Client: What are we starting from, and how does it sit?

The target, a DUF59 domain-containing protein from Acidimicrobiia: MESGLSLALSAEHERAETADRRVGSVTGNVRTVLAIDVIDALRGVDDPEYPGVSVVDMGMIASAEVADRRATVELITTFSGCPAHDVITTDIVAAVGALDGIDHVEVRRSTERWDTARLSDHARAVMTREFTVSVALPGKPTECPRCGAAALVEQSPFGPARCRAVHRCGACGEVVEVLRS

The starting design, a 66-residue minibinder: SRYERAIAEARMLIVKLFAEKPEKKRELPDFLNDFFRYVLENLELFKTGEEIVEYGRREAREFLSQ

Co-folded model of the target and the binder:
Amino acid sequence: MESGLSLALSAEHERAETADRRVGSVTGNVRTVLAIDVIDALRGVDDPEYPGVSVVDMGMIASAEVADRRATVELITTFSGCPAHDVITTDIVAAVGALDGIDHVEVRRSTERWDTARLSDHARAVMTREFTVSVALPGKPTECPRCGAAALVEQSPFGPARCRAVHRCGACGEVVEVLRS
Amino acid sequence: SRYERAIAEARMLIVKLFAEKPEKKRELPDFLNDFFRYVLENLELFKTGEEIVEYGRREAREFLSQ
Repeated sequence: MESGLSLALSAEHERAETADRRVGSVTGNVRTVLAIDVIDALRGVDDPEYPGVSVVDMGMIASAEVADRRATVELITTFSGCPAHDVITTDIVAAVGALDGIDHVEVRRSTERWDTARLSDHARAVMTREFTVSVALPGKPTECPRCGAAALVEQSPFGPARCRAVHRCGACGEVVEVLRS
Repeated sequence: SRYERAIAEARMLIVKLFAEKPEKKRELPDFLNDFFRYVLENLELFKTGEEIVEYGRREAREFLSQ
């Protein structure tokens, strides 16, 4: 399910931006940066573990806000202590800080837990096609992305927080990364 | 398991190394599959998680060097 909080927050921020645009939104040569501009910049920041999938498509953005030329991005971790988070934070600061009209970028860790429902359809498609990933959904058998058989057998979890495991397909022998909540 | 973090680290390192060679991008999925298969089939032969990470790094660099 691709309807993560970042998509909902984008819709909410989009309405607020429209209202703000009617009240003194232009200062000098530069338009006021709005929350939607921050989200659009974040679409250019990839998860380094899945190149081609942005942090937005991964469902890692709980909120993005702008006040007084300061952007605040709330980031949901897929697991604690991951070096990927430091890289992502650095890339977020660089991408959002490049927006004309932003003087400061703060990235805060969200208390929300990541789960697979936060993945966009684009994320799922790229992960399946480019990384041999199946996403486990509650109440549904998980199918091998190569042959379609519901024959995946877990071999080992990997990474903290039980989000990922390596499986082997009992039908075709393919080794498959399974994402689960 | 002590190996869960090492497998994740190795995977991330492999992906980073392939990013340095965009012309090899299409090979990444099969390489990752081979990496996971080898580690799973030989898990008892790795004494530490750091050996898994080093194995992944070495094999990726060798593959990318042709």

Consultant: It has no well-defined position on the target. Every structure and every shift in binding discussed here comes from computation, not experiment. Each round mutates the binder's best version so far, the template, and is compared with it.

Client: What does L17->E/F36->R do?

Consultant: These hydrophobic residues, in helices 1 and 2, have no reliable contacts to begin with. Charging them is computed to be unfavorable. The binder still finds no settled position, so contacts offer no explanation, and the template stays.

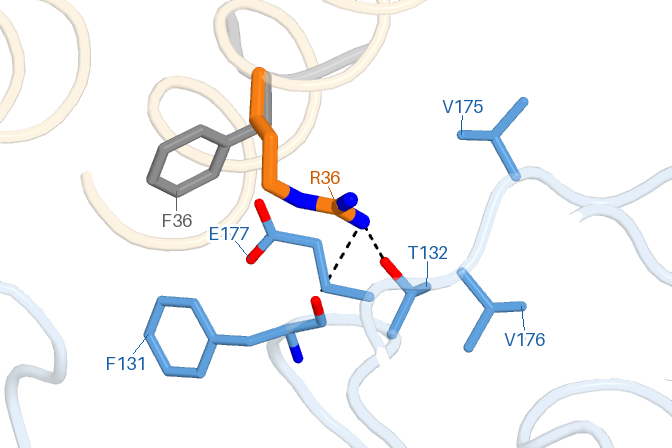
F36->R near target F131, V175 and E177, with the old binder overlaid on the new pose; old side chains are gray, new ones orange and target residues blue. Each close-up shows one of several predicted models, with close polar atoms joined by dashes; the text follows the consensus of the predictions, so the two can differ.

Client: And L28->F/E41->D?

Consultant: Both lie in helix 2, with no dependable partners yet. The pair is expected to enhance affinity and becomes the template. F28 rests against target P51 and F131, while D41 forms a salt bridge with target R168. Either the ring packing or the charge pair could help anchor the helix.

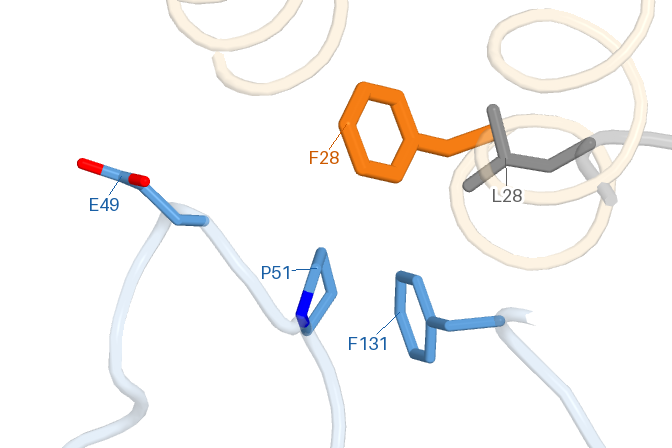
L28->F with target E49, P51 and F131.

Client: What about A8->S/F36->L/L40->V?

Consultant: A8, in helix 1, touches target F158. In helix 2, F36 meets target F158 and V166, and L40 meets target Q155. The set is predicted to be advantageous and is kept. The binder shifts: S8 has no lasting partner, L36 lies against target E177, and V40 against target F158 and V175. Binder Y3 and I7 also reach that F158, so smaller side chains may let more of the binder gather around its ring.

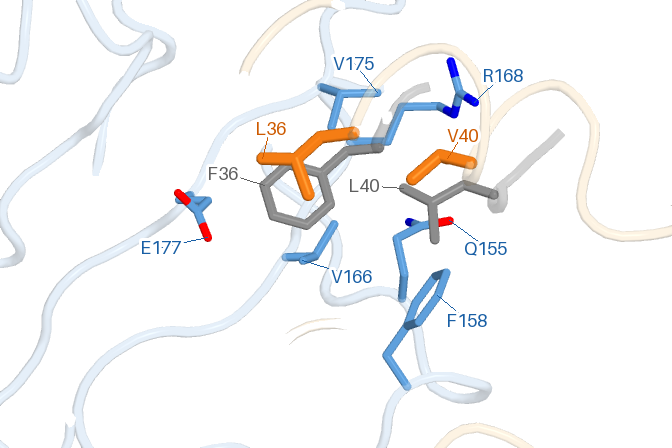
L40->V/F36->L with target Q155, F158, V166, V175 and E177.

Client: How does S1->Q/Y3->M/L36->V fare?

Consultant: In the N-terminal loop, S1 hydrogen-bonds to the backbone of target P157 and G159, while Y3 bonds backbone to backbone with P157 and leans on it and F158. L36 touches target E177. The mutations are expected to reduce affinity and are dropped. All three replacements only graze the target, and binder I7, V39 and V40 lose target F158, suggesting a looser hold on that loop.

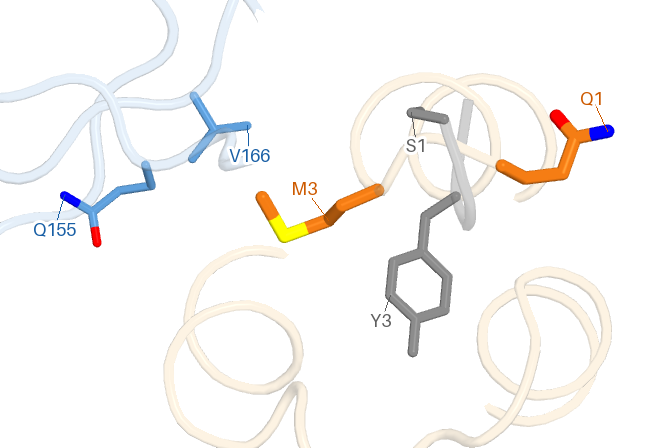
S1->Q/Y3->M near target Q155 and V166, with the old binder overlaid on the new pose.

Client: What happens with K25->L/V40->L?

Consultant: K25, in helix 2, pairs with target D46 and touches target P51; V40 contacts target F158 and V175. This is predicted to be severely damaging, so the template stands. No convincing pose remains. Losing the salt bridge or crowding position 40 could be responsible, though an earlier template docked with L40.

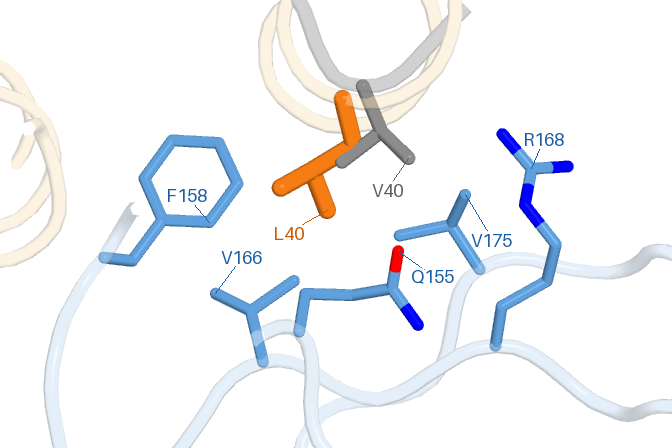
V40->L near target F158, V166 and V175, with the variant overlaid on the earlier design's pose.

Client: And R5->N on its own?

Consultant: R5, in the N-terminal loop, has no consistent target contact. The mutation is computed to be favorable and carries forward. N5 only brushes target F158 and R162. Removing a positive charge near that arginine may help, but the contacts say little.

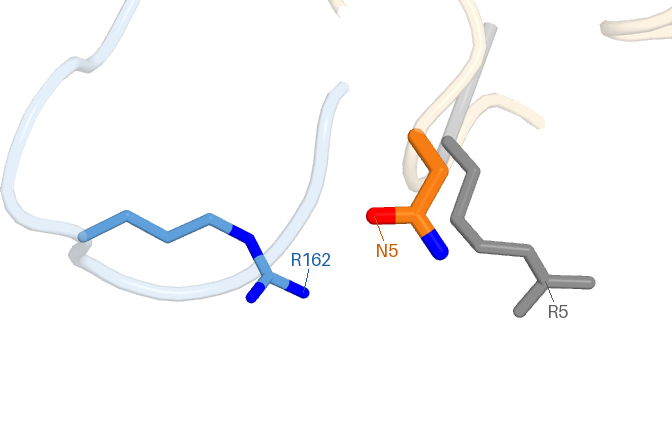
R5->N with target R162.

Client: What comes of N5->Y/V40->A?

Consultant: N5 has just those glancing contacts, while V40 nestles among target Q155, F158 and V175. The pair is expected to reduce affinity and is discarded. Y5 finds no partner and A40 keeps only target V175. Alanine is plausibly too short for this patch, though its effect is not isolated.

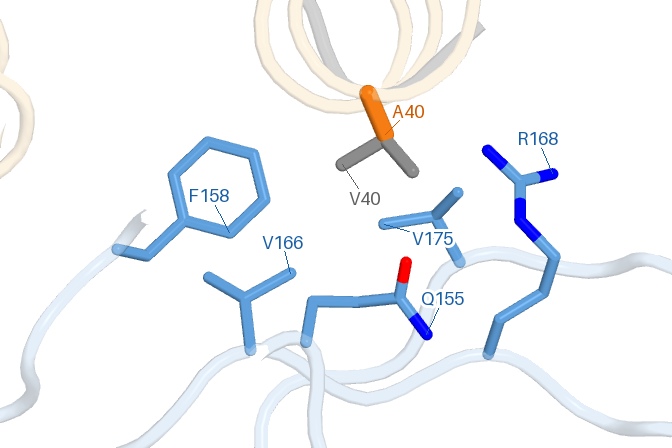
V40->A with target Q155, F158 and V175.

Client: How about N33->R/L45->K?

Consultant: In helix 2, N33 hydrogen-bonds to target T132 and the E130 backbone and touches target F131; L45 makes no steady contact. The change is predicted to be advantageous and updates the template. R33 keeps both hydrogen bonds but loses the F131 contact, and K45 stays unengaged, so the contacts leave the gain unexplained.

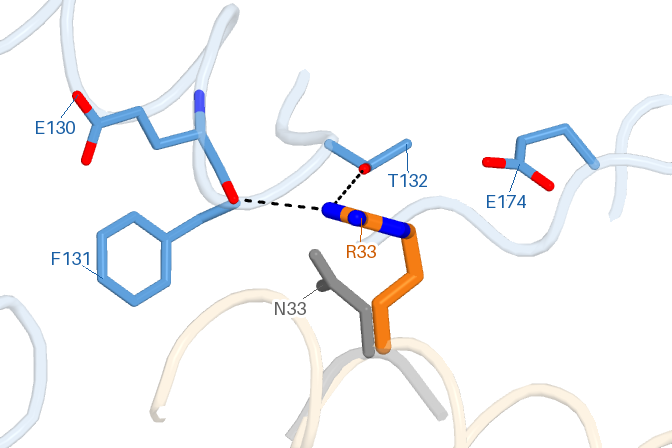
N33->R with target E130, F131, T132 and E174.

Client: What does S1->F/S8->L bring?

Consultant: S1 touches target P157 and hydrogen-bonds to its backbone, whereas S8 has no regular partner. The pair is computed to be strongly unfavorable and is left behind. F1 moves to target S156, L8 meets target G159, and binder Y3 loses target P157 and F158. The added bulk probably disturbs the N-terminus, and phenylalanine lacks serine's hydroxyl.

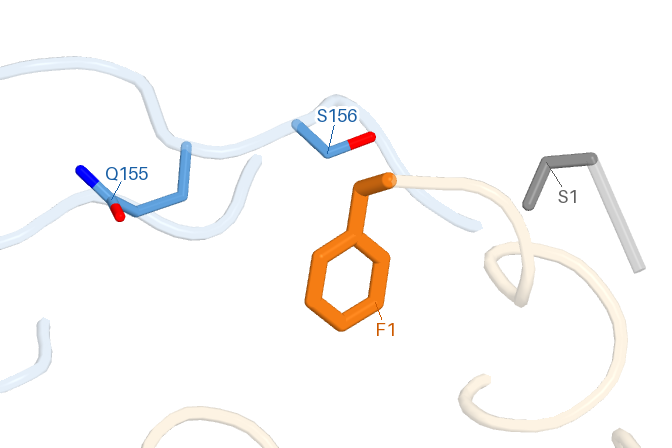
S1->F near target Q155 and S156, with the old binder overlaid on the new pose.

Client: And F28->L?

Consultant: F28 covers target E49, P51 and F131. Restoring leucine is expected to reduce affinity, so F28 stays. L28 reaches only P51, and binder S1 stops packing against target P157. In this template, the larger ring seems to bridge the patch better.

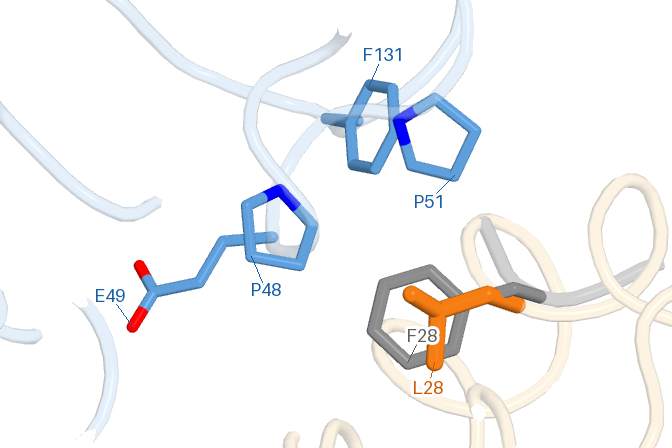
F28->L with target P48, E49, P51 and F131.

Client: What about E9->L?

Consultant: E9, in helix 1, has no stable contact. The mutation is predicted to be damaging and is not adopted. L9 skims target P83, while binder S1 and K25 lose packing against target P157 and P51, respectively. So light a contact may not repay those losses.

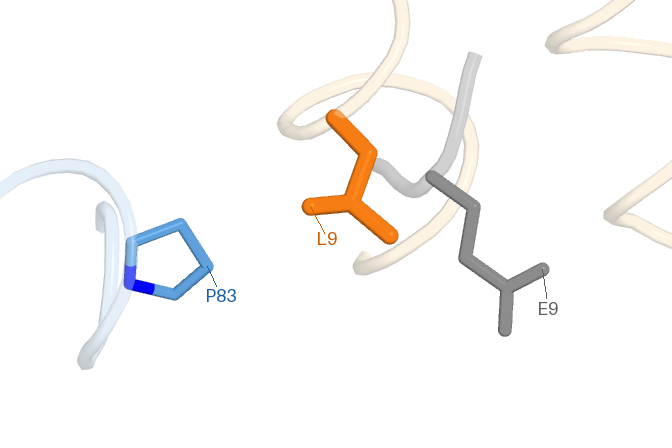
E9->L with target P83.

Client: What if it is E9->L/M12->I?

Consultant: E9 is again unengaged, and M12, also in helix 1, lies against target E49, P83 and A84. The pair is predicted to be tolerated, with affinity about unchanged, and the template remains. In a shifted pose, L9 settles on target P83, I12 adds target P48, and binder S8 hydrogen-bonds to target E49. Binder S1 and Y3 lose contacts with target P157, so gains and losses may cancel.

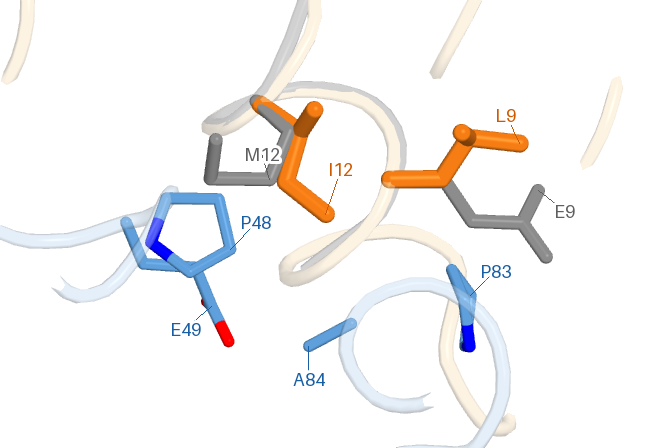
M12->I/E9->L near target P48, E49, P83 and A84, with the old binder overlaid on the new pose.

Client: How does S1->F/I52->K turn out?

Consultant: S1 holds target P157 through packing and a hydrogen bond, and I52, in helix 3, grazes target F158. This is computed to be unfavorable and is set aside. Neither replacement keeps a target contact. That fits a preference for a small polar residue at position 1, although F1 is never tried alone.

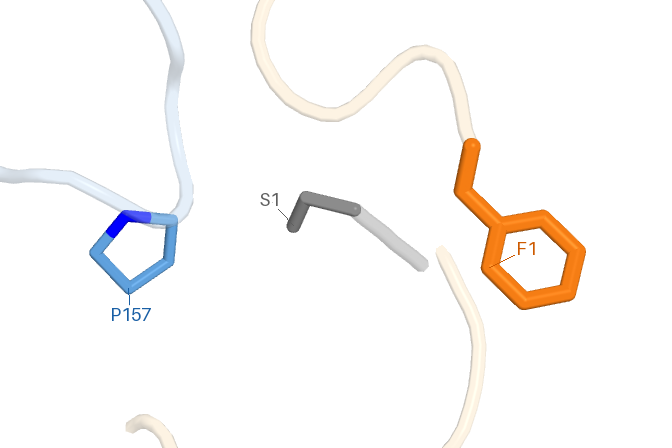
S1->F with target P157.

Client: And E9->L/F28->L together?

Consultant: E9 has no partner, and F28 spans target E49, P51 and F131. Although each mutation loses alone, together they are expected to enhance affinity, giving a new template. L9 sits on target P83 and L28 on target P51. Binder S8, M12 and V15 gain target E49, P48 and P51, respectively, while binder S1 and Y3 give up packing on target P157. Perhaps the smaller L28 lets helix 1 settle where L9 becomes useful.

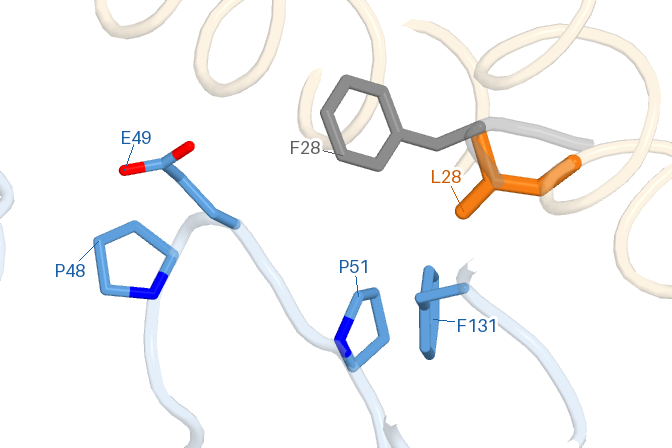
F28->L with target P48, E49, P51 and F131.

Client: What of S1->T/I7->E/R33->A?

Consultant: In this template, S1 touches target F158 and hydrogen-bonds to its backbone, I7 in helix 1 leans on the same residue, and R33 forms a salt bridge with target E174. The trio is predicted to be advantageous and is kept. T1 retains the hydrogen bond, E7 still contacts F158 despite nearing negatively charged target E177, and A33 just brushes target T132 and R146. New contacts from binder N5 to target P83, and from binder S8 to target S80 and R164, may outweigh the costs. No single mutation can take the credit.

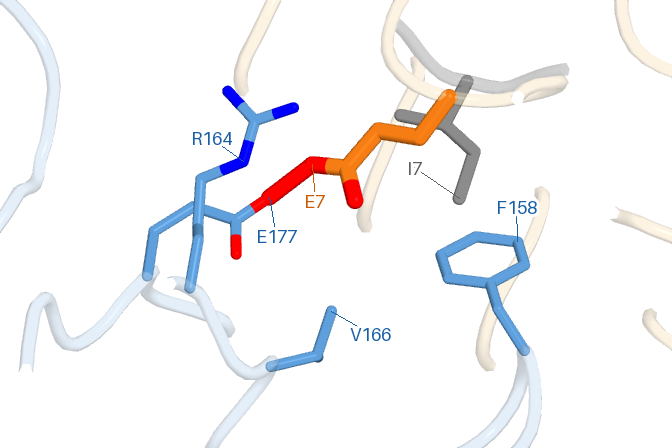
I7->E with target F158, R164, V166 and E177.

Client: What follows from E7->I/M12->F/L28->P?

Consultant: E7 touches target F158, M12 fits against target P48, P83 and A84, and L28 meets target P51. The set is expected to reduce affinity sharply and is rejected. The binder loses any defined pose. Since I7 served in earlier templates, likelier causes are a ring crowding position 12 or proline distorting helix 2.

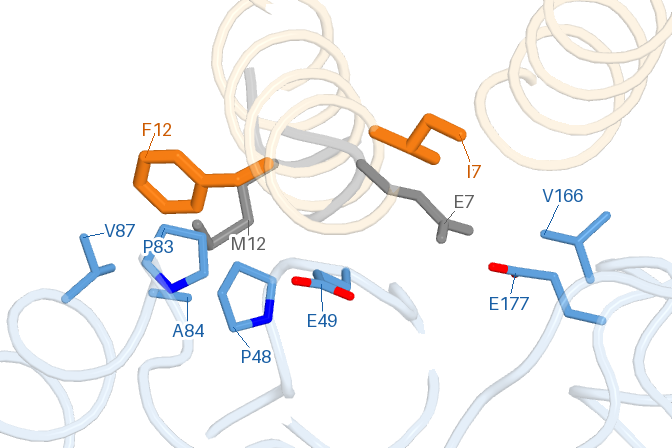
M12->F/E7->I with target P48, E49, P83, A84, V166 and E177.

Client: And M12->L/R37->I/L43->G?

Consultant: M12 occupies that same patch. In helix 2, R37 pairs with target E174 and touches target V175, while L43 rests on target P157. This is computed to be highly unfavorable, leaving the template unchanged. The pose shifts, L12 and G43 scarcely reach the target, and I37 keeps V175 without the salt bridge. Lost packing, the missing charge and glycine's poor helix propensity could all contribute.

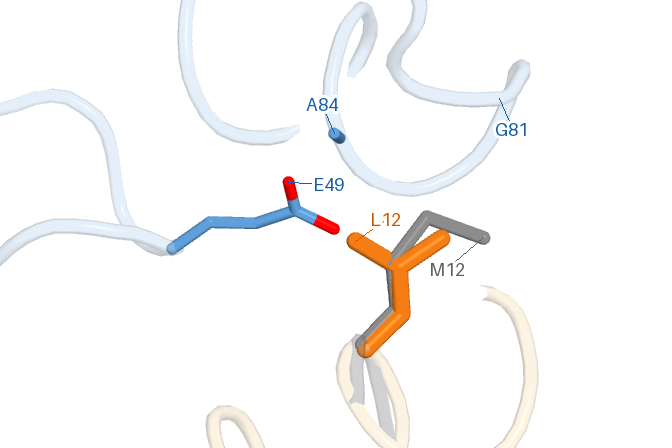
M12->L near target E49, G81 and A84, with the old binder overlaid on the new pose.

Client: Which design comes out best?

Consultant: The template formed by S1->T/I7->E/R33->A, which has a confidently modelled interface and is predicted to bind far better than the start.

Its sequence: TRYENAESLARMLIVKLFAEKPEKKRELPDFLADFLRYVVDNLEKFKTGEEIVEYGRREAREFLSQ

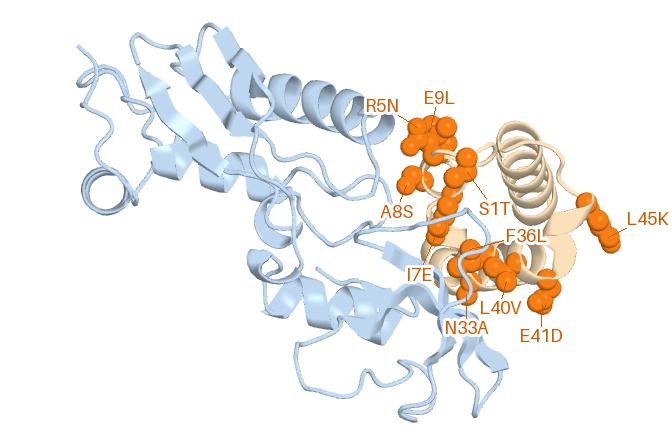
The final complex, with the target pale blue, the binder pale orange and side chains that differ from the start as orange spheres.

Client: So what does this target want from a binder?

Consultant: The predictions favor covering two largely hydrophobic regions. Around target P157, F158, V166 and V175, the binder uses aromatic Y3 and aliphatic L36, V39, V40 and L43, with a small hydroxyl-bearing residue at position 1 bonding to the target backbone. Across target P48, P51, P83, A84 and F131, it uses nonpolar L9, M12, V15, L28, P29 and L32. Leucine at 9 and at 28 is favored as a pair, not singly.

Polar contacts complete the modelled interface. Binder S8 hydrogen-bonds to target E49 and R164, and binder R11, D30, R37 and D41 form salt bridges with target E49, R146, E174 and R168, respectively.

The predictions lean against bulky residues at 1 and 8, phenylalanine or leucine at 12, alanine at 40, proline or glycine at 28 or 43, and removing the charges at 25 and 37. Those warnings all come from combined mutations, so each is tentative.